Engineer: The target is the transcriptional regulator BetI from Gordonia paraffinivorans.

Target sequence: MEKSSTGRSTREALLDAGVELIGARGARQASTRAVEDAAGVPHGSIRHHFGGQAGFLAALVEHVFALDVPAPGESPREAIRRWLGPDRTRTQARYELLLLATRDPELRARMVAGRDRFVARLVDSGLPETEARQLVAAVDGLVLDALLRDKDGTGDAYDPARLFDAFPRA

Starting binder: SLENLSPGQRAALLILIRFNALEAAFKALAEQGAEKENETEEERRERRRKIFRKAYEKAKRELMKKYGIPPD

Backbone model:
Amino acid sequence: MEKSSTGRSTREALLDAGVELIGARGARQASTRAVEDAAGVPHGSIRHHFGGQAGFLAALVEHVFALDVPAPGESPREAIRRWLGPDRTRTQARYELLLLATRDPELRARMVAGRDRFVARLVDSGLPETEARQLVAAVDGLVLDALLRDKDGTGDAYDPARLFDAFPRA
Amino acid sequence: SLENLSPGQRAALLILIRFNALEAAFKALAEQGAEKENETEEERRERRRKIFRKAYEKAKRELMKKYGIPPD
């Protein structure tokens, strides 16, 4: 397996490039060739490392969820702000892949498994399972809504984490 | 006033309360969950789960009371 000058494997370089292109330009614009060019690797690399486009898309789903894992000590508010700020393109790619998954049972299964891992992480932290499922779904809706309302990603126009200040405190 | 919330407003408020309680739980981990000497990984995980759960349930109950949602 080839490695980049930064020590990153060819597989990782392709996955990073794929996420970036899908998030920035949409899935339709992220052809196999465009991804290989962006990654700086030879044409044919996706076929060799992933068996083709279908395998690549499946690996992209796994990759996006691995990248979205909250950092150690990162609070939910901090994670949401990161997803809507510095990681915004990656977050957009996740929703693009979600839509592709509606028509592809294998990709859908991987998407569900990735979301279930978020639930499992909260349960492992001590949250009751039913509440974890509800919170993951609610956060997902808030993030999606924020993407729509803050087109430029400037952050200050809409911050979902401030919804806790919407009601008076006694 | 909070006593005039519709059923939908109450449901939305409960979700926000749980999100805030989640934040309180992670804050408690940051303050109290630091690694201790001679702790196995399993002991550390169990102690951190107890810290998390205690803070989550406490914050949830206090916020539900503050905003007029009956406890379950």
């Amino acid at each position: 397996m080839e490695k980049s000058s930064t020590g990153r494997s060819t597989r990782e370089a392709l996955l990073d490039a794929g996420v970036e292109l899908i998030g920035a330009r949409g899935a339709r614009q992220a052809s196999t060739r465009a991804v290989e060019d962006a990654a700086g690797v030879p044409h044919g690399s996706i076929r060799h490392h992933f068996g083709g486009q279908a395998g690549f898309l499946a690996a992209l789903v796994e990759h996006v969820f691995a990248l979205d894992v909250p950092a150690p000590g990162e609070s939910p508010r901090e994670a949401i702000r990161r997803w809507l700020g510095p990681d915004r393109t990656r977050t957009q790619a996740r929703y693009e892949l979600l839509l592709l998954a509606t028509r592809d049972p294998e990709l859908r299964a991987r998407m569900v498994a990735g979301r279930d891992r978020f639930v499992a992480r909260l349960v492992d932290s001590g949250l009751p399972e039913t509440e974890a499922r509800q919170l993951v779904a609610a956060v997902d809706g808030l993030v999606l809504d924020a993407l729509l309302r803050d087109k430029d990603g400037t952050g200050d126009a809409y911050d979902p984490a401030r919804l806790f200040d919407a009601f008076p405190r006694a | 006033s909070l006593e005039n919330l519709s059923p939908g407003q109450r449901a939305a408020l409960l979700i926000l309360i749980r999100f805030n309680a989640l934040e309180a739980a992670f804050k408690a981990l940051a303050e109290q969950g630091a690694e201790k000497e001679n702790e196995t990984e399993e002991e550390r995980r169990e102690r951190r789960r107890k810290i998390f759960r205690k803070a989550y349930e406490k914050a949830k109950r206090e916020l539900m009371k503050k905003y007029g949602i009956p406890p379950d």

Analyst: All structures and binding effects here are computed predictions, not experimental measurements.

Engineer: What does F19V+E23T do to the binder?

Analyst: Binder F19 rests against target P76, I80, V139 and F164, while E23 touches P76 and forms a salt bridge and backbone hydrogen bond with R77. The mutant ranks worse. No reliable pose emerges; lost hydrophobic bulk, lost charge pairing or both could be responsible.

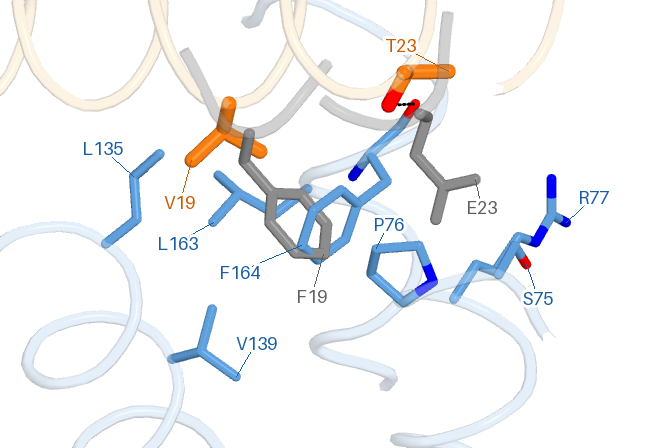
F19V+E23T near target P76, R77, V139 and F164, with old side chains gray, new ones orange and target residues blue. In every panel, a dashed line is a polar contact in that particular model; some don't hold up in repeat predictions, and the text doesn't count them.

Engineer: And R18P?

Analyst: Binder R18 lies against target E131 and L135 and hydrogen-bonds to Q134. Predicted binding is essentially unchanged, so the parent stays. Proline only grazes L135 and the binder shifts, perhaps offsetting its losses with new contacts.

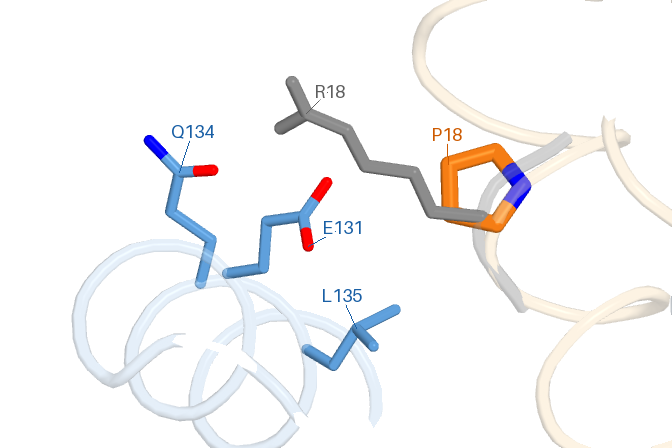
R18P beside target E131, Q134 and L135.

Engineer: What about F52Y+K60Y?

Analyst: Binder F52 covers target S125, G126 and L127, and K60 forms a salt bridge with target E131. The predicted effect is strongly negative. Without a dependable pose, I cannot separate the swaps' effects.

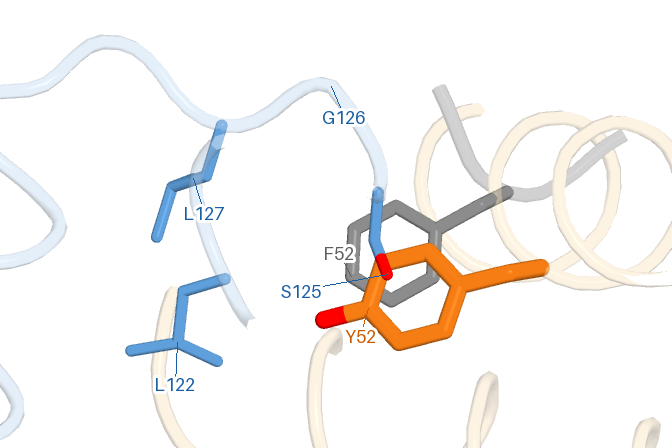
F52Y beside target S125, G126 and L127.

Engineer: How does F26K+F52Y fare?

Analyst: Binder F26 contacts target P76 and L122, and F52 covers that same S125–L127 stretch. This mutant comes out far behind in the prediction. Its placement is uncertain, but lysine's charge may suit the nonpolar patch poorly, and tyrosine may contribute.

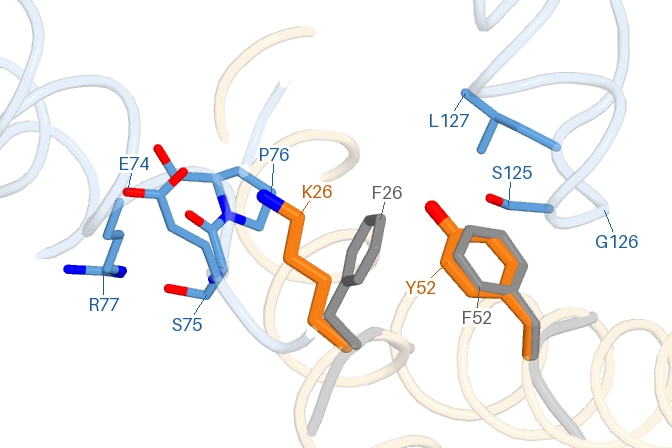
F26K+F52Y overlaid on the parent's pose, near target P76 and S125–L127.

Engineer: And L22K+E57T?

Analyst: Binder L22 sits against target P76 and L127, while E57 only brushes P128. Predicted binding is reduced. There is no trustworthy pose, though burying lysine among hydrophobic residues is a plausible cost.

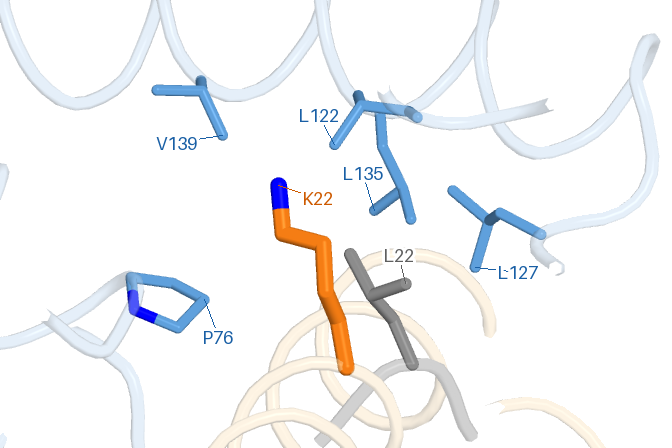
L22K near target P76, L122, L127 and L135.

Engineer: What happens with R18Y?

Analyst: This replaces the arginine touching target E131, Q134 and L135. It is predicted to improve binding and becomes the parent. Tyrosine loses the Q134 hydrogen bond but keeps the other contacts, suggesting that a broad ring fits this surface better.

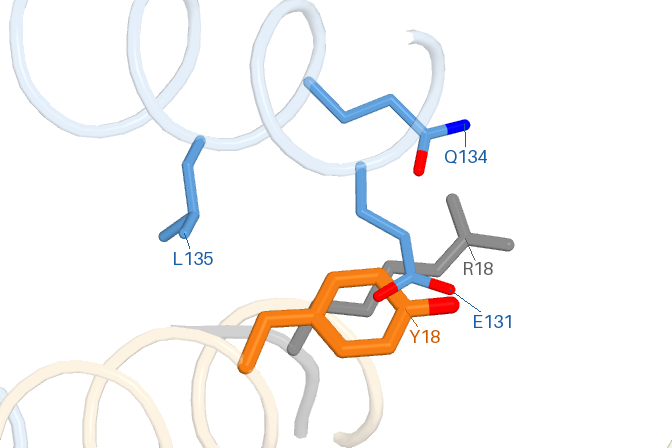
R18Y beside target E131, Q134 and L135.

Engineer: What about L16A+K66E?

Analyst: In this parent, binder L16 touches target F164, and K66 skims A170. The pair ranks better, and both swaps carry forward. A16 meets target F164 and F167, while E66 lightly touches R169 and A170. Alanine may fit the rings more easily, and glutamate may complement the positive R169, but neither is isolated.

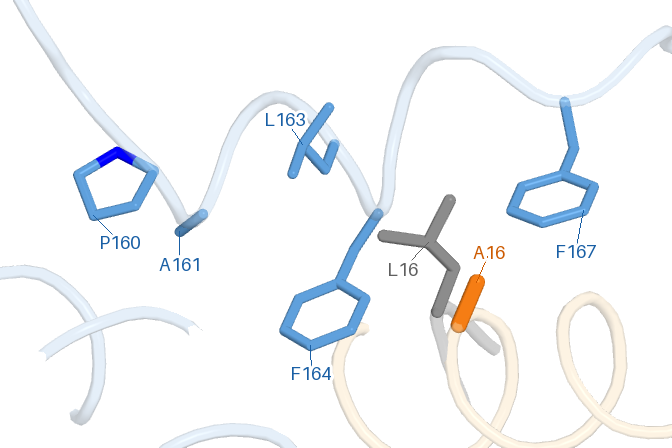
L16A near target L163, F164 and F167.

Engineer: And A25G?

Analyst: Binder A25 has no lasting target contact. The predicted effect is negative. Glycine has none either, so contacts do not explain this; its flexibility may destabilize the first helix.

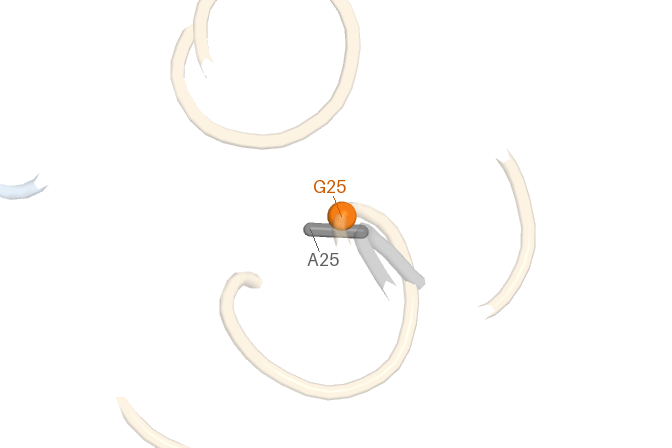
A25G, with no target residue close enough to draw.

Engineer: What does R49H do?

Analyst: Binder R49 hydrogen-bonds to the backbone of target V123 and D124. Predicted binding is about the same, and the parent stays. Histidine keeps the D124 bond, which may suffice.

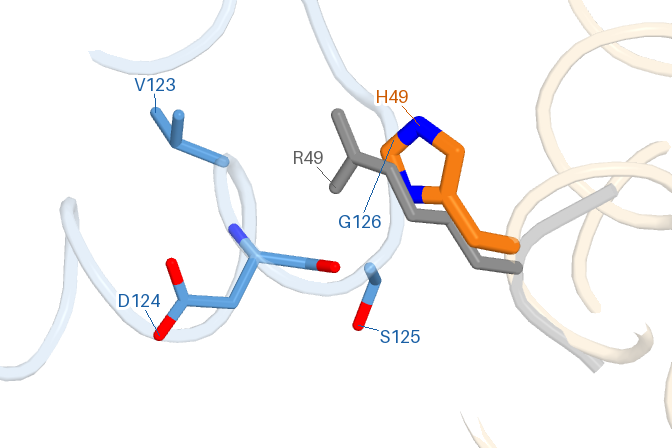
R49H beside target V123 and D124.

Engineer: How about N20E+F26V?

Analyst: Binder N20 hydrogen-bonds to the backbone of target F164, and F26 touches P76. The mutant comes out ahead in the prediction and becomes the parent. E20 forms a salt bridge with target R77 and contacts A161 and F164, despite the nearby negative D159. V26 still reaches P76. The new charge pair may help, though either swap could contribute.

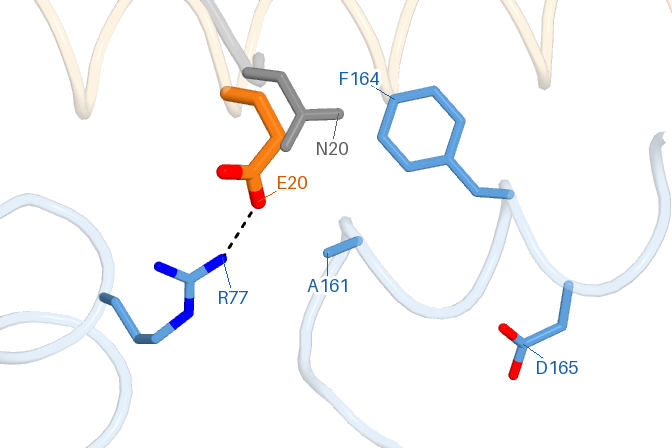
N20E near target R77, A161 and F164.

Engineer: And Y18Q?

Analyst: Binder Y18 lies across target E131 and L135. The swap is predicted to impair binding. Glutamine touches both too, so the ring probably offers better packing than a flexible polar chain.

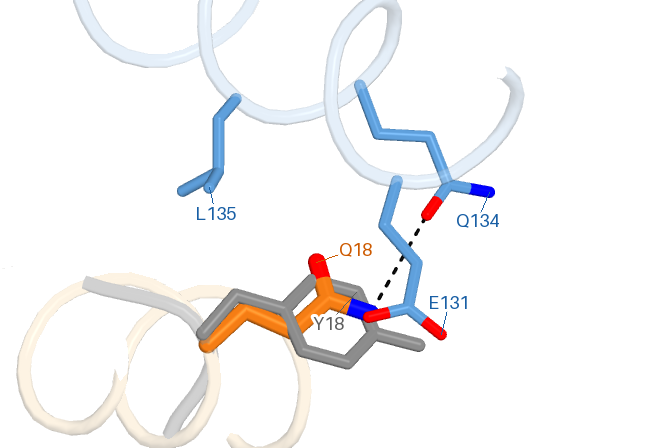
Y18Q beside target E131, Q134 and L135.

Engineer: What about Y18D+E20L?

Analyst: These replace the ring on target E131 and L135 and the glutamate paired with R77. The mutant ranks worse. D18 puts negative charge near target E131, and L20 only grazes R77 and D165. Repulsion and the missing salt bridge may both matter.

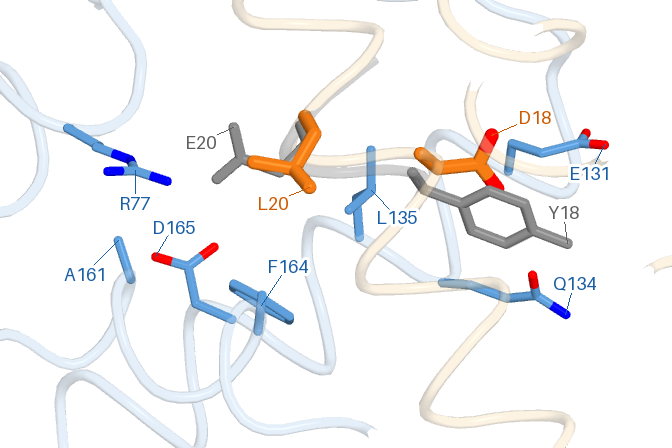
Y18D+E20L near target R77, E131, L135 and F164.

Engineer: What does K60Y do alone?

Analyst: Binder K60 pairs with target E131. Predicted binding is reduced. Tyrosine finds no stable contact, which suggests that the salt bridge is useful.

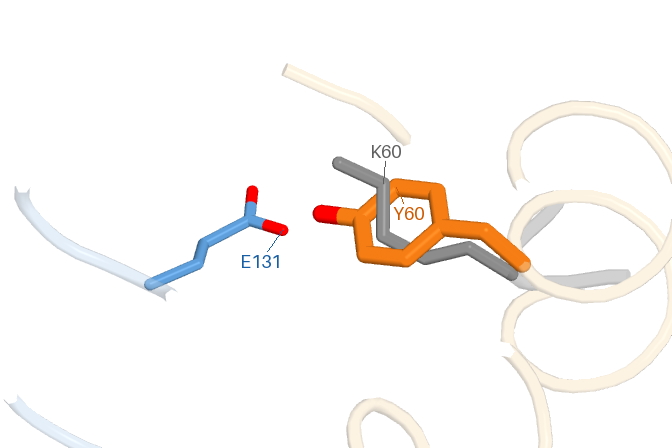
K60Y near target E131.

Engineer: And Y18R+Y67F?

Analyst: Binder Y18 contacts target E131 and L135, while Y67 nestles against F164, F167, P168 and R169. The pair comes out behind in the prediction. R18 gains a salt bridge to target E131 and a hydrogen bond to Q134, and F67 loses P168. Those polar bonds seemingly cannot replace the ring, consistent with R18Y, though Y67F may also cost something.

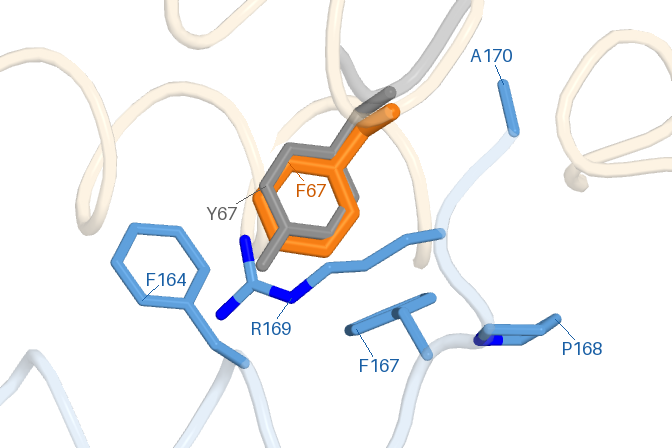
Y67F beside target F164, F167, P168 and R169.

Engineer: How does F52Y+Y56F fare?

Analyst: Binder F52 covers target S125–L127; Y56 touches L127 and P128 and hydrogen-bonds to E131. The predicted effect is negative. Y52 hydrogen-bonds to target S125 but leaves G126 and L127, which F56 now touches without bonding to E131. Relocating the hydroxyl may disturb the fit along this loop.

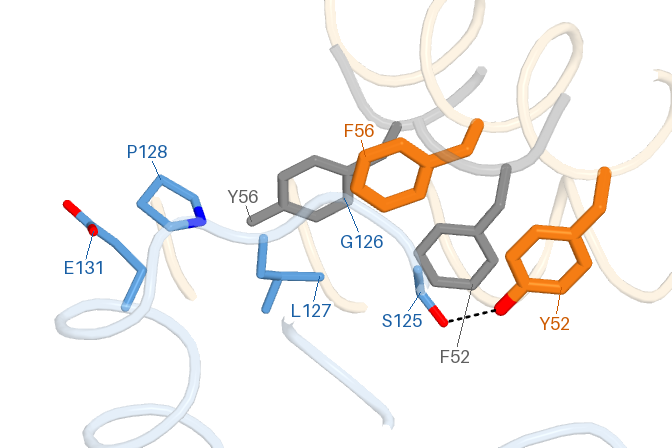
F52Y+Y56F beside target S125–P128 and E131.

Engineer: What about E20L+E66A?

Analyst: In this parent, binder E20 and E66 form salt bridges with target R77 and R169, respectively. The mutant ranks far worse. L20 makes no lasting contact, A66 only brushes R169, and the binder shifts. The two charge pairs may help hold its orientation.

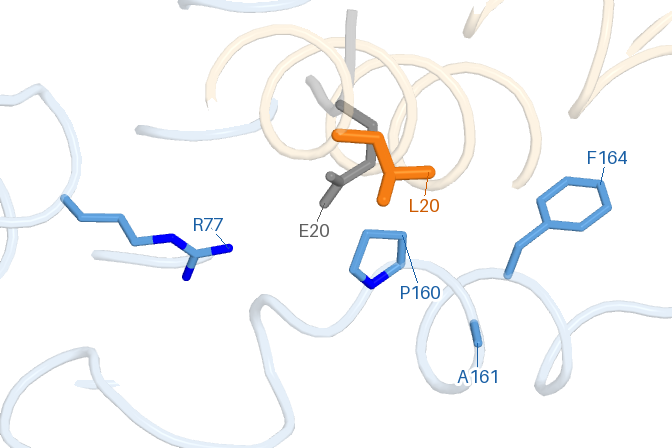
E20L near target R77, P160, A161 and F164.

Engineer: Which design is best overall?

Analyst: The one carrying L16A+R18Y+N20E+F26V+K66E. It ranks far better than the start, with a confidently predicted interface.

Final binder: SLENLSPGQRAALLIAIYFEALEAAVKALAEQGAEKENETEEERRERRRKIFRKAYEKAKRELMKEYGIPPD

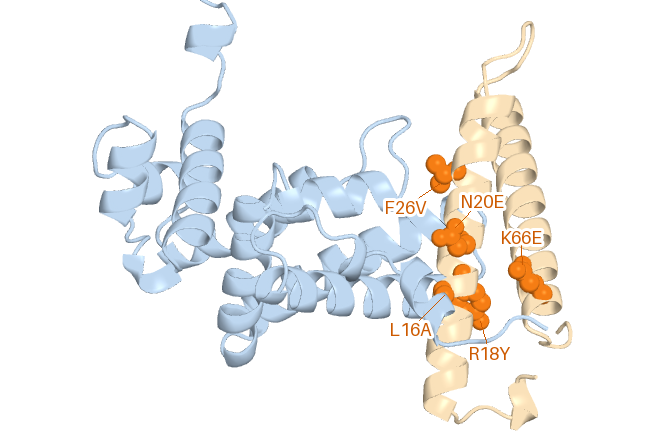
The final complex, with the target pale blue, the binder pale orange and changed side chains as orange spheres.

Engineer: What does this target want from a binder?

Analyst: The predictions favor hydrophobic packing bordered by complementary charges. On the binder's first helix, L13, I15 and a small A16 meet the target patch around L163, F164 and F167. Bulky nonpolar F19 and L22 contact target P76 and L135, and valine is accommodated at binder position 26. Position 18 has the clearest preference, a tyrosine ring over target E131 and L135.

On the second helix, aromatic F52 and Y56 cover target S125–P128, while Y67 meets F164 and F167–R169. The favored charges are acids at binder 20 and 23 for target R77, an acid at 66 for R169, and lysine at 60 for E131. Binder position 49 accepts arginine or histidine.

The predictions argue against glycine at 25, glutamine at 18 and tyrosine at 60. They also disfavor lysine at 22 or 26, valine at 19, aspartate at 18, tyrosine at 52 and removal of the paired acids, though that evidence comes only from combined swaps.